A glutamate sits at the centre of the site, on a helix where it has two leucines to one side and an arginine to the other. The helix belongs to the target, a phosphopantetheine-binding protein from Nocardia, and the binder designed against it was a nanobody (VHH).

Target sequence: MAGIHEQLTALFVEDLRIERSRITPQTHLVADLGFDSLAFKITLSSIEARFAVKPPEQAAMECTTFDELALLVEECVRAQGVDRSVEPDAG

Starting nanobody sequence: EVQLVESGGGLVQAGGSLRLSCAASGFTFSGAIMTWYRQAPGKEREWVAAIYGGGTTNYADSVKGRFTISRDNSKNTVYLQMNSLKPEDTAVYYCNVFKPSSDGGHDDYWGQGTQVTVSS

This is the structural model for those sequences.
């Protein structure tokens, strides 16, 4: 059972070609991984493809750490009402 | 450790306003994503609004233009200003935070909620 952190780690490894050893919850996107605005746009495109959500670009660019980005993705999933643990009628 | 305490709910007439507060403790508040949810009787819990670590906000379509989420990092508090309230806004409002767990998943924490009742 893969949580959002594990799925986003897979995205970083597979789509952004970042070594898994560089990815921890506390990893700084800019300071540690060198993210610039292009990297954020690519990441957001990959997030949309994998999670079917479109996080606000500004919010994604405000994320400092990997954990903050993972939490943003999860929040966007919840905003679309697709969280199966809290949707008893959606069957 | 993590505690979220909502307050500010009550009974209000349609068209009125309320301001909810969520006092947070037990985690690093700055940078956290703070969210308001609501749950009306017999309905599933509904996402309402989020404020991200950098201050960007996002809202459910049903509340856009009427509700404003904000945060005060010096007080570890999130607010929800609710204007132009409608009877369909009647619900228990919950404050929520996600906290990363040490095993690569996440832990989410909820307050006990504060009741908002909007009468016509």
């Amino acid at each position: 059972m893969a949580g959002i952190h594990e799925q986003l780690t897979a995205l970083f490894v597979e789509d952004l070609r970042i070594e898994r050893s560089r990815i921890t919850p506390q990893t700084h996107l800019v300071a540690d991984l060198g993210f610039d605005s292009l990297a954020f746009k690519i990441t957001l495109s990959s997030i949309e493809a994998r999670f079917a959500v479109k996080p606000p670009e500004q919010a994604a660019m405000e994320c400092t750490t990997f954990d903050e980005l993972a939490l943003l993705v999860e929040e966007c999933v919840r905003a679309q009402g697709v969280d199966r643990s809290v949707e008893p009628d959606a069957g | 450790e993590v505690q979220l305490v909502e307050s500010g709910g009550g009974l209000v007439q349609a068209g009125g306003s309320l301001r909810l507060s969520c006092a947070a403790s037990g985690f690093t508040f700055s940078g956290a994503i703070m969210t308001w949810y609501r749950q009306a009787p017999g309905k599933e819990r509904e996402w309402v609004a989020a404020i991200y670590g950098g201050g960007t906000t996002n809202y459910a379509d049903s509340v856009k233009g009427r509700f404003t989420i904000s945060r005060d990092n010096s007080k570890n508090t999130v607010y929800l200003q609710m204007n132009s309230l409608k009877p369909e806004d009647t619900a228990v409002y919950y404050c929520n935070v996600f906290k990363p767990s040490s095993d690569g998943g996440h832990d989410d924490y909820w307050g006990q909620g504060t009741q908002v009742t909007v009468s016509s």

All structures and effects on binding described here were computed, and none was measured in a laboratory. Residues are numbered sequentially along each chain, without an antibody numbering scheme.

In the starting model, that glutamate, target E75, accepted hydrogen bonds from binder T35 and W47. In the binder's CDR2 loop, Y52 lay against target P56, A59 and L72. In CDR3, F98 covered part of the helix and D108 formed a salt bridge with target R78. Each trial was compared with the working design, the best sequence found up to that point.

Trial 1 introduced N58V+S101E, following which the target was predicted to be bound far better than by the starting design. Binder N58 had only grazed target P56, whereas valine rested against R84 and S85 on a target strand. The pose shifted: binder W47 moved from target A79 to R84, binder Y52 gained hydrogen bonds to target E75 and R84, and binder T35 lost its bond to E75. Valine favors extended backbones and can pack on the nonpolar stem of an arginine. Position 101 made no lasting contact in either form, so valine seemed the likelier cause, although this trial did not separate the two. Both were carried forward.

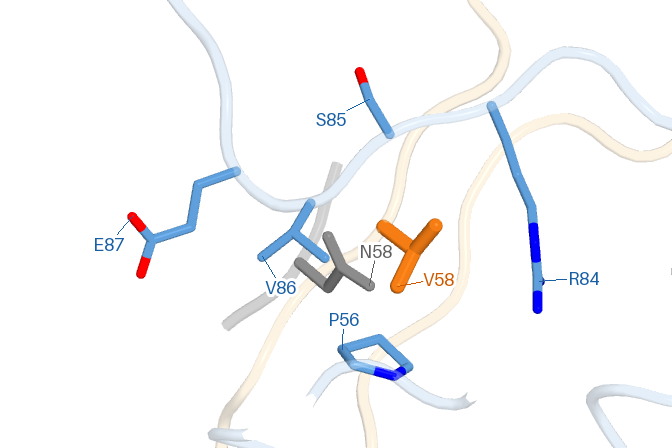
N58V beside target P56 and R84 to E87, with the old side chain gray, the new one orange and target residues blue. Throughout, dashed lines are the polar contacts of just the one model drawn; a bond that most other predictions lack is treated as absent in the text.

In trial 2, the complex bearing T56L+T57V+P100L was modelled as far looser, and the working design was retained. Binder T56 had hydrogen-bonded to target E62, T57 had paired its backbone with target E87, and P100 had touched target L71. The variant could not be placed reliably on the target. Losing the hydroxyl near E62 may have mattered, but any of the three substitutions could have been responsible.

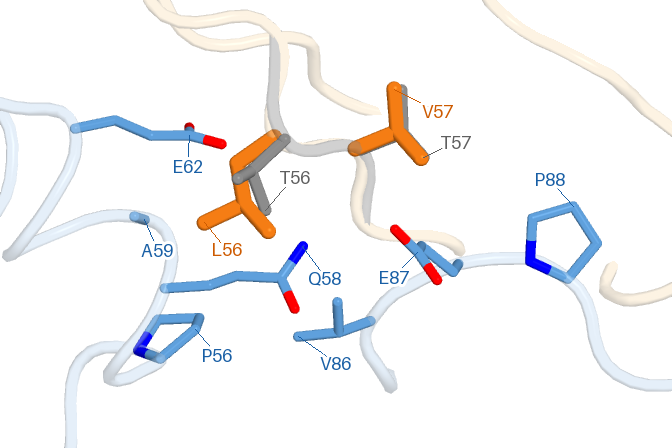
T56L+T57V laid onto the earlier pose, near target A59, E62 and E87.

Trial 3 tested Y52F+F98I, and predicted affinity went down sharply. Phenylalanine lacks the hydroxyl with which binder Y52 had bonded to target E75 and R84, while isoleucine put a branched side chain where the F98 ring had met target L71, E74 and R78. No dependable pose emerged to show which change mattered, and neither was kept.

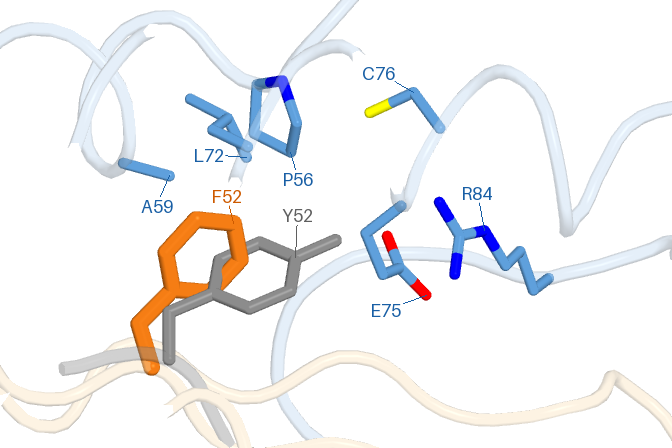
Y52F superimposed on the earlier pose, among target P56, A59, L72, E75 and R84.

When V58N+F98L was introduced in trial 4, predicted binding declined, so the working design stood. Binder L98 still reached target L71 and E74, though not R78, and N58 had no steady partner. The pose slipped toward its original arrangement, with binder W47 back on target A79 and binder Y52 no longer bonded to target E75 or R84. This reversal suggested that V58 had been holding the nanobody against the strand.

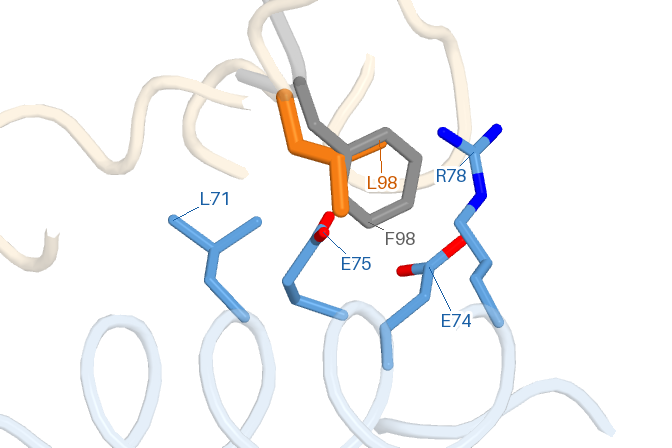
F98L with target L71, E74, E75 and R78.

For A50R+Y52R+T56S, in trial 5, the computed verdict was severe impairment, and the set was discarded. Binder A50 had just brushed target E75, Y52 had filled a largely nonpolar patch, and T56 had contacted target A59 and E62. Arginines might seem suited to the nearby glutamates, but two long, charged side chains may have crowded this region. Without a reliable pose, that remained conjecture.

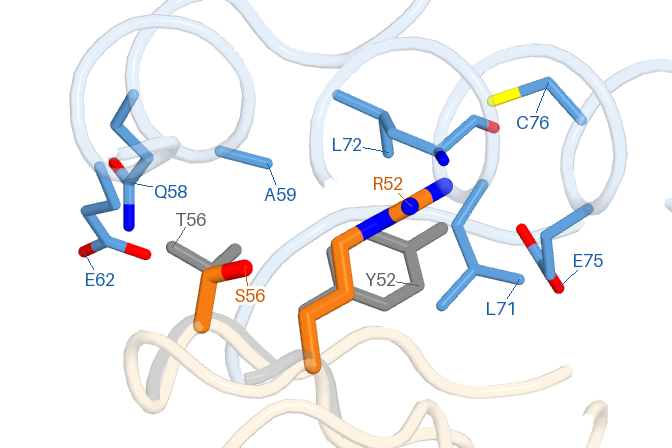
Y52R+T56S laid onto the earlier pose, near target A59, E62, L72 and E75.

Following G54R in trial 6, the target was expected to be bound far worse. Binder G54 had made only glancing contact with target E62, and the variant had no trustworthy pose in which to look for a salt bridge. Glycine permits tight turns and takes little room, either of which CDR2 may have needed. It stayed in the working design.

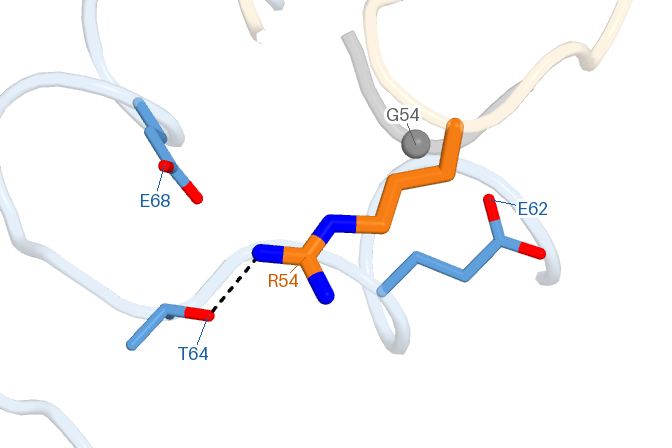
G54R with target E62, T64 and E68.

Trial 7 combined Y52F+F98W, and the complex was predicted to be much looser. The binder again lost the hydroxyl directed at target E75 and R84, this time while gaining a larger ring at the position facing target L71, E74 and R78. The binding mode was too uncertain to distinguish lost hydrogen bonds from crowding, and the pair was dropped.

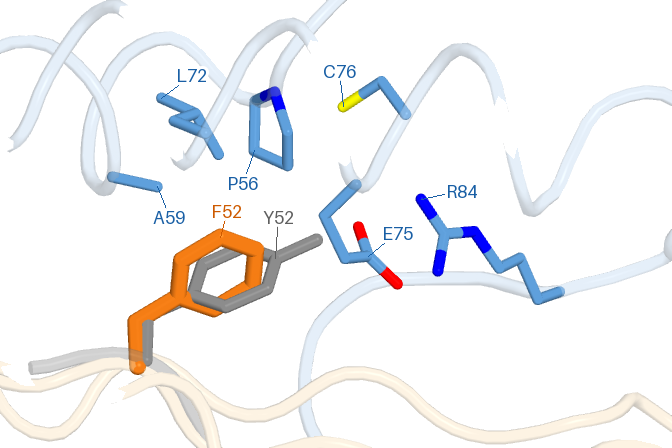
Y52F placed on the earlier pose, beside target P56, L72, E75 and R84.

In trial 8, predicted affinity for I33L+E101A+D108N fell steeply, leaving the working design unchanged. Binder I33 had lain against target L71 and E75, E101 had lacked a steady contact, and D108 had paired with target R78. Neutral asparagine cannot form that salt bridge, which offered one explanation. However, no convincing pose was found, and the altered branching at position 33 could also have contributed.

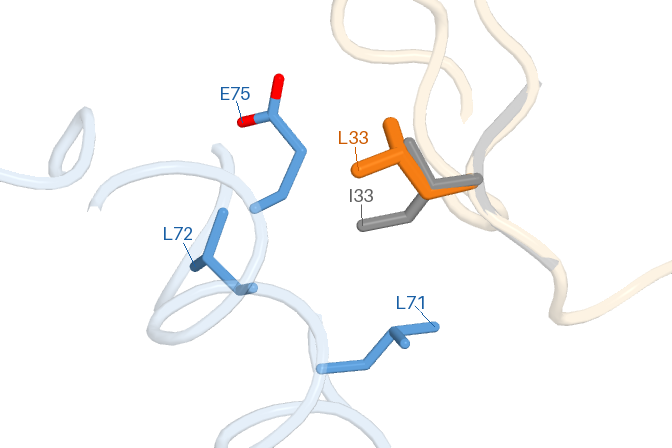
I33L laid onto the earlier pose, facing target L71, L72 and E75.

When Y52W was introduced alone in trial 9, modelled binding declined greatly. Binder Y52 had combined packing against target P56, A59 and L72 with hydrogen bonds to target E75 and R84. The variant could not be docked with confidence. Tryptophan is wider and has no hydroxyl, so an aromatic ring alone was apparently insufficient, and tyrosine was retained.

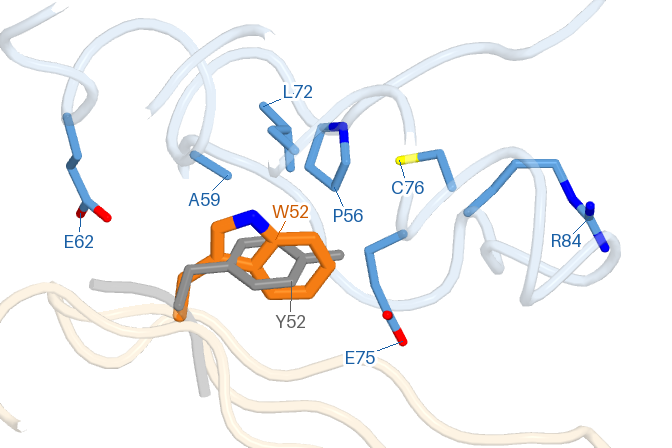
Y52W among target P56, A59, L72, E75 and R84.

Trial 10 made F98L by itself, and the predicted verdict was improvement. Binder L98 kept the contacts with target L71, E74 and R78 and added E75, although binder K64 lost touch with target P88. A smaller, more flexible hydrophobic side chain probably settled more easily against the helix. F98L joined the working design. Because this variant differed from that of trial 4 only at position 58, the earlier decline could now be traced to V58N: a useful substitution had been masked by its companion.

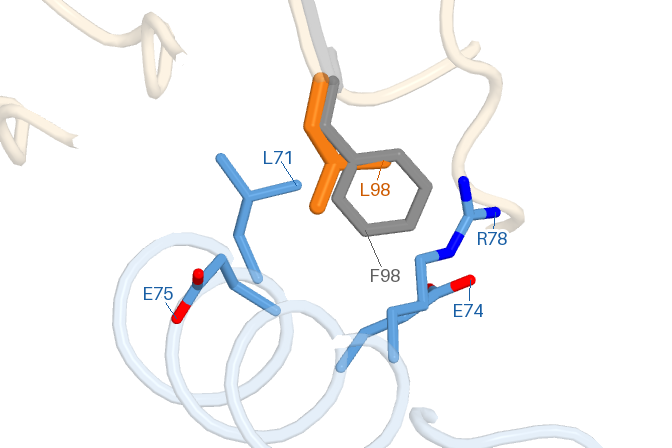
F98L against target L71, E74, E75 and R78.

Following V58Y in trial 11, the target was predicted to be bound much less well. Binder V58 had fitted against target R84 and S85, whereas the tyrosine variant had no credible pose. Taken with the asparagine result, this suggested a need for a compact, nonpolar side chain beside the strand. Valine remained.

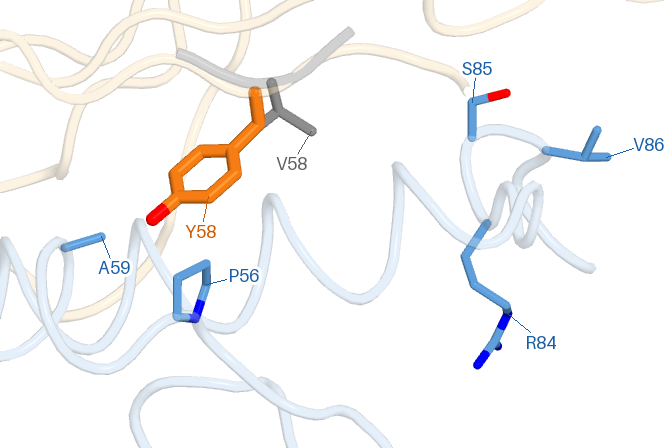
V58Y near target P56, A59 and R84 to V86.

In trial 12, the modelled complex bearing Y59F was about as tight as that of the working design. Both binder residues formed a backbone hydrogen bond with target S85 and leaned on target E87, neither of which appeared to require the hydroxyl. Elsewhere, binder D61 came close to the like charge of target D83. With no clear advantage, the substitution was not adopted.

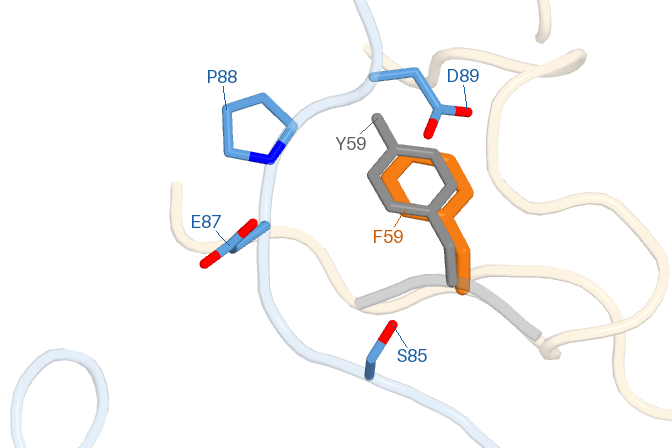
Y59F alongside target S85, E87, P88 and D89.

Trial 13 tested H106F, and predicted affinity dropped a long way. Binder H106 had contacted target H5, A70, L71 and E74 while hydrogen-bonding to D67 and E74. Phenylalanine preserved the packing and also reached target I4, but made neither bond, and binder D61 again approached target D83. The larger ring may have fitted poorly, or left the acidic groups without a replacement partner. Wider contact did not compensate, and the variant was set aside.

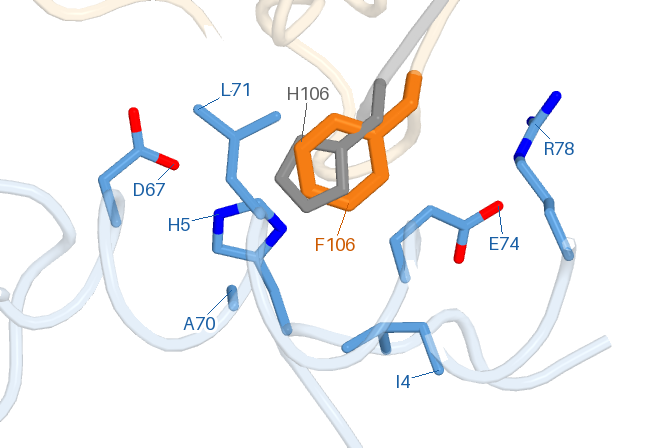
H106F with target I4, H5, D67, A70, L71 and E74.

For A50P, in trial 14, the computed verdict was a large impairment. Binder P50 pressed against target E75, which alanine had scarcely reached, but the pose moved. Binder T57 lost its backbone bond to target E87, and binder V58 came away from target R84 and S85. Proline restricts the backbone and lacks an amide hydrogen, so it may have distorted the segment leading into CDR2. Alanine was kept.

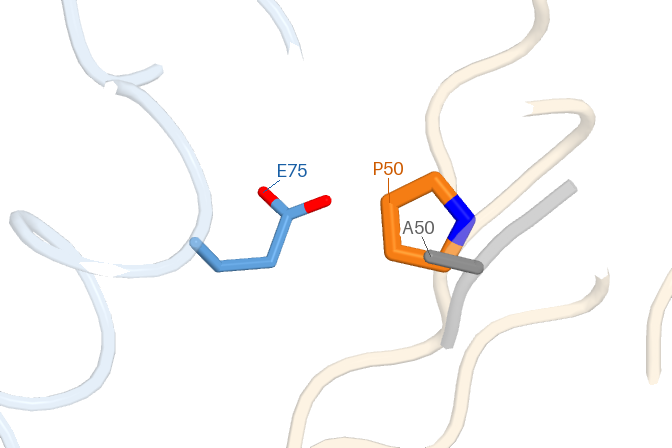
A50P next to target E75.

When Y52F+L98R+D108E was introduced in trial 15, predicted binding declined steeply. Binder F52 lost the hydrogen bonds to target E75 and R84 and the contact with P56. Binder R98 formed a salt bridge with target E74 but lay near the like charge of target R78, with which binder E108 still paired. As the pose shifted, binder Y37 and W47 engaged target R78, while W47 left target V82 and R84 and binder T57 released target E87. The new contacts apparently did not repay the repulsion and the weaker hold on the strand. No single substitution could be blamed, and none was carried forward.

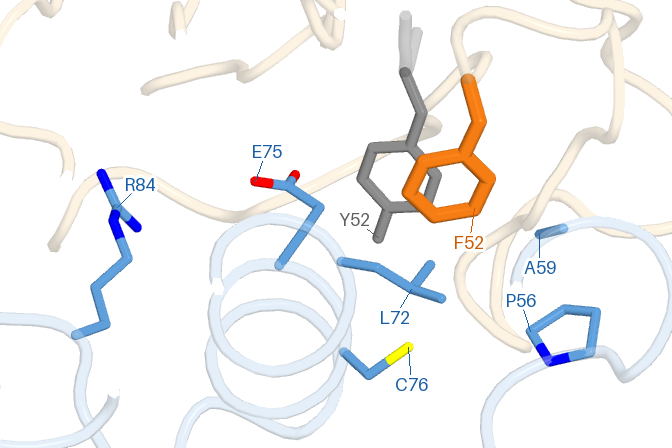
Y52F with target P56, A59, L72, E75 and R84.

Following T56F+P100R in trial 16, the target was expected to be bound far more weakly, and the pair was rejected. Binder T56 had touched target A59 and bonded to E62, while binder P100 had rested on target D67 and L71. The new contacts could not be established. A bulky ring without a hydroxyl may have suited position 56 poorly, but its effect was not separated from that of the arginine.

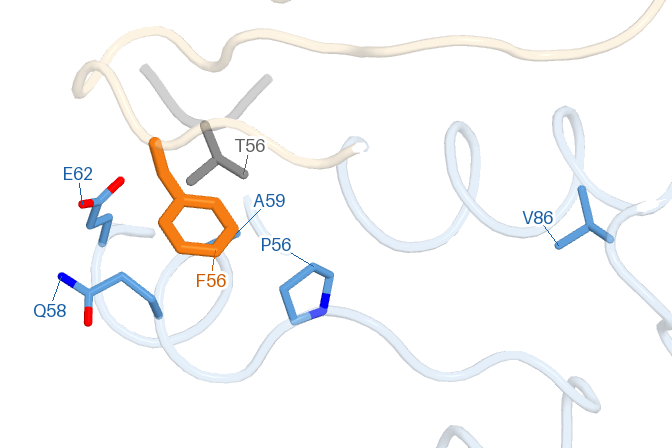
T56F near target P56, Q58, A59 and E62.

In trial 17, the complex bearing G54N was predicted to be far looser. As with arginine, replacing a binder glycine that hardly met target E62 left no reliable pose, so the contacts did not explain the result. Similar outcomes for two different side chains pointed to a constraint on loop shape or space. The working design was unchanged.

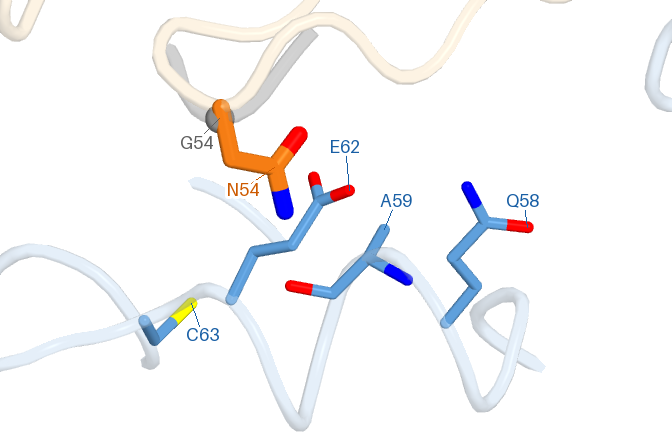
G54N laid onto the earlier pose, near target Q58, A59, E62 and C63.

Trial 18 introduced I33V+P100R+H106I, and predicted affinity went up. Binder V33 preserved the contacts with target L71 and E75. Binder R100 gave up proline's contact with target L71, reached target H5 and P25, and formed a salt bridge with D67. Binder I106 lost histidine's hydrogen bonds but packed against target H5, L71 and E74 and gained a backbone hydrogen bond with target R78. Binder L98 no longer touched target L71. Arginine may have taken over as the partner of D67, making a nonpolar residue acceptable at position 106, although the gain could be credited only to the set. All three substitutions were kept.

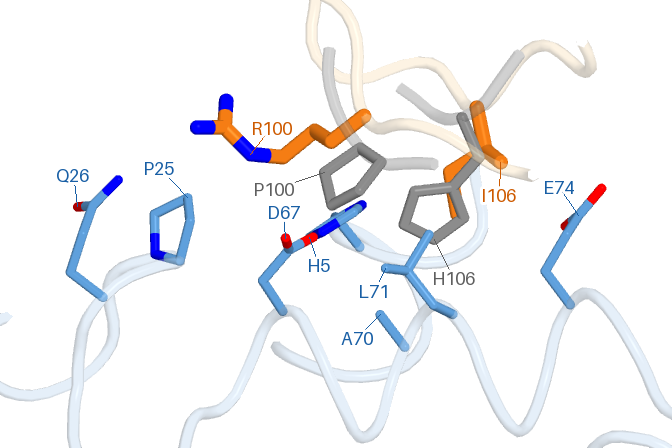
H106I+P100R with target H5, P25, D67, L71 and E74.

The best design overall thus carried I33V+N58V+F98L+P100R+S101E+H106I. It was predicted to bind far better than the starting nanobody, through a confidently modelled interface.

Final nanobody sequence: EVQLVESGGGLVQAGGSLRLSCAASGFTFSGAVMTWYRQAPGKEREWVAAIYGGGTTVYADSVKGRFTISRDNSKNTVYLQMNSLKPEDTAVYYCNVLKRESDGGIDDYWGQGTQVTVSS

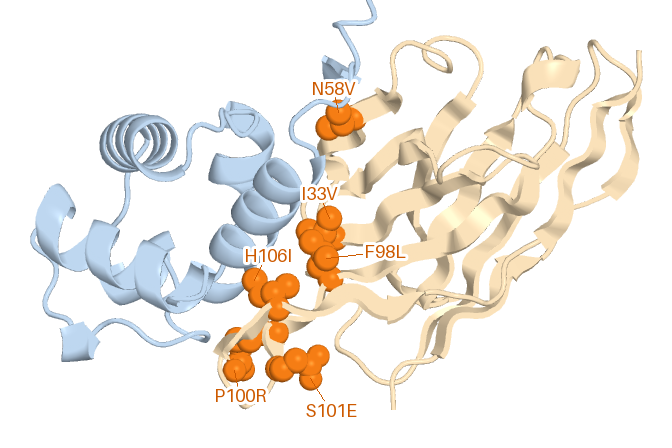
The whole final complex, with the target pale blue, the binder pale orange and side chains that differ from the start shown as orange spheres.

The predictions favored a binder that held the target's helix and its strand together. At the centre, binder Y52 supplied both a ring for target P56, A59 and L72 and a hydroxyl for E75, which binder W47 also bonded. Along the strand, a compact valine was preferred at binder position 58, amid backbone hydrogen bonds from binder T57, Y59 and D61 to target E87, S85 and D83. Position 59 accepted either tyrosine or phenylalanine.

Against the helix, the favored binder had modest aliphatic side chains at 33, 98 and 106, bordered by complementary charges: R100 for target D67 and D108 for target R78. Of these, only L98 was tested alone. Likewise, the case for keeping binder T56, small and polar beside target E62, rested on combined substitutions.

The predictions argued against replacing binder G54, and against proline at 50, tryptophan at 52, asparagine or tyrosine at 58, and phenylalanine at 106. Whenever a variant gained contacts on the helix while giving up its grip on the strand, predicted binding was worse.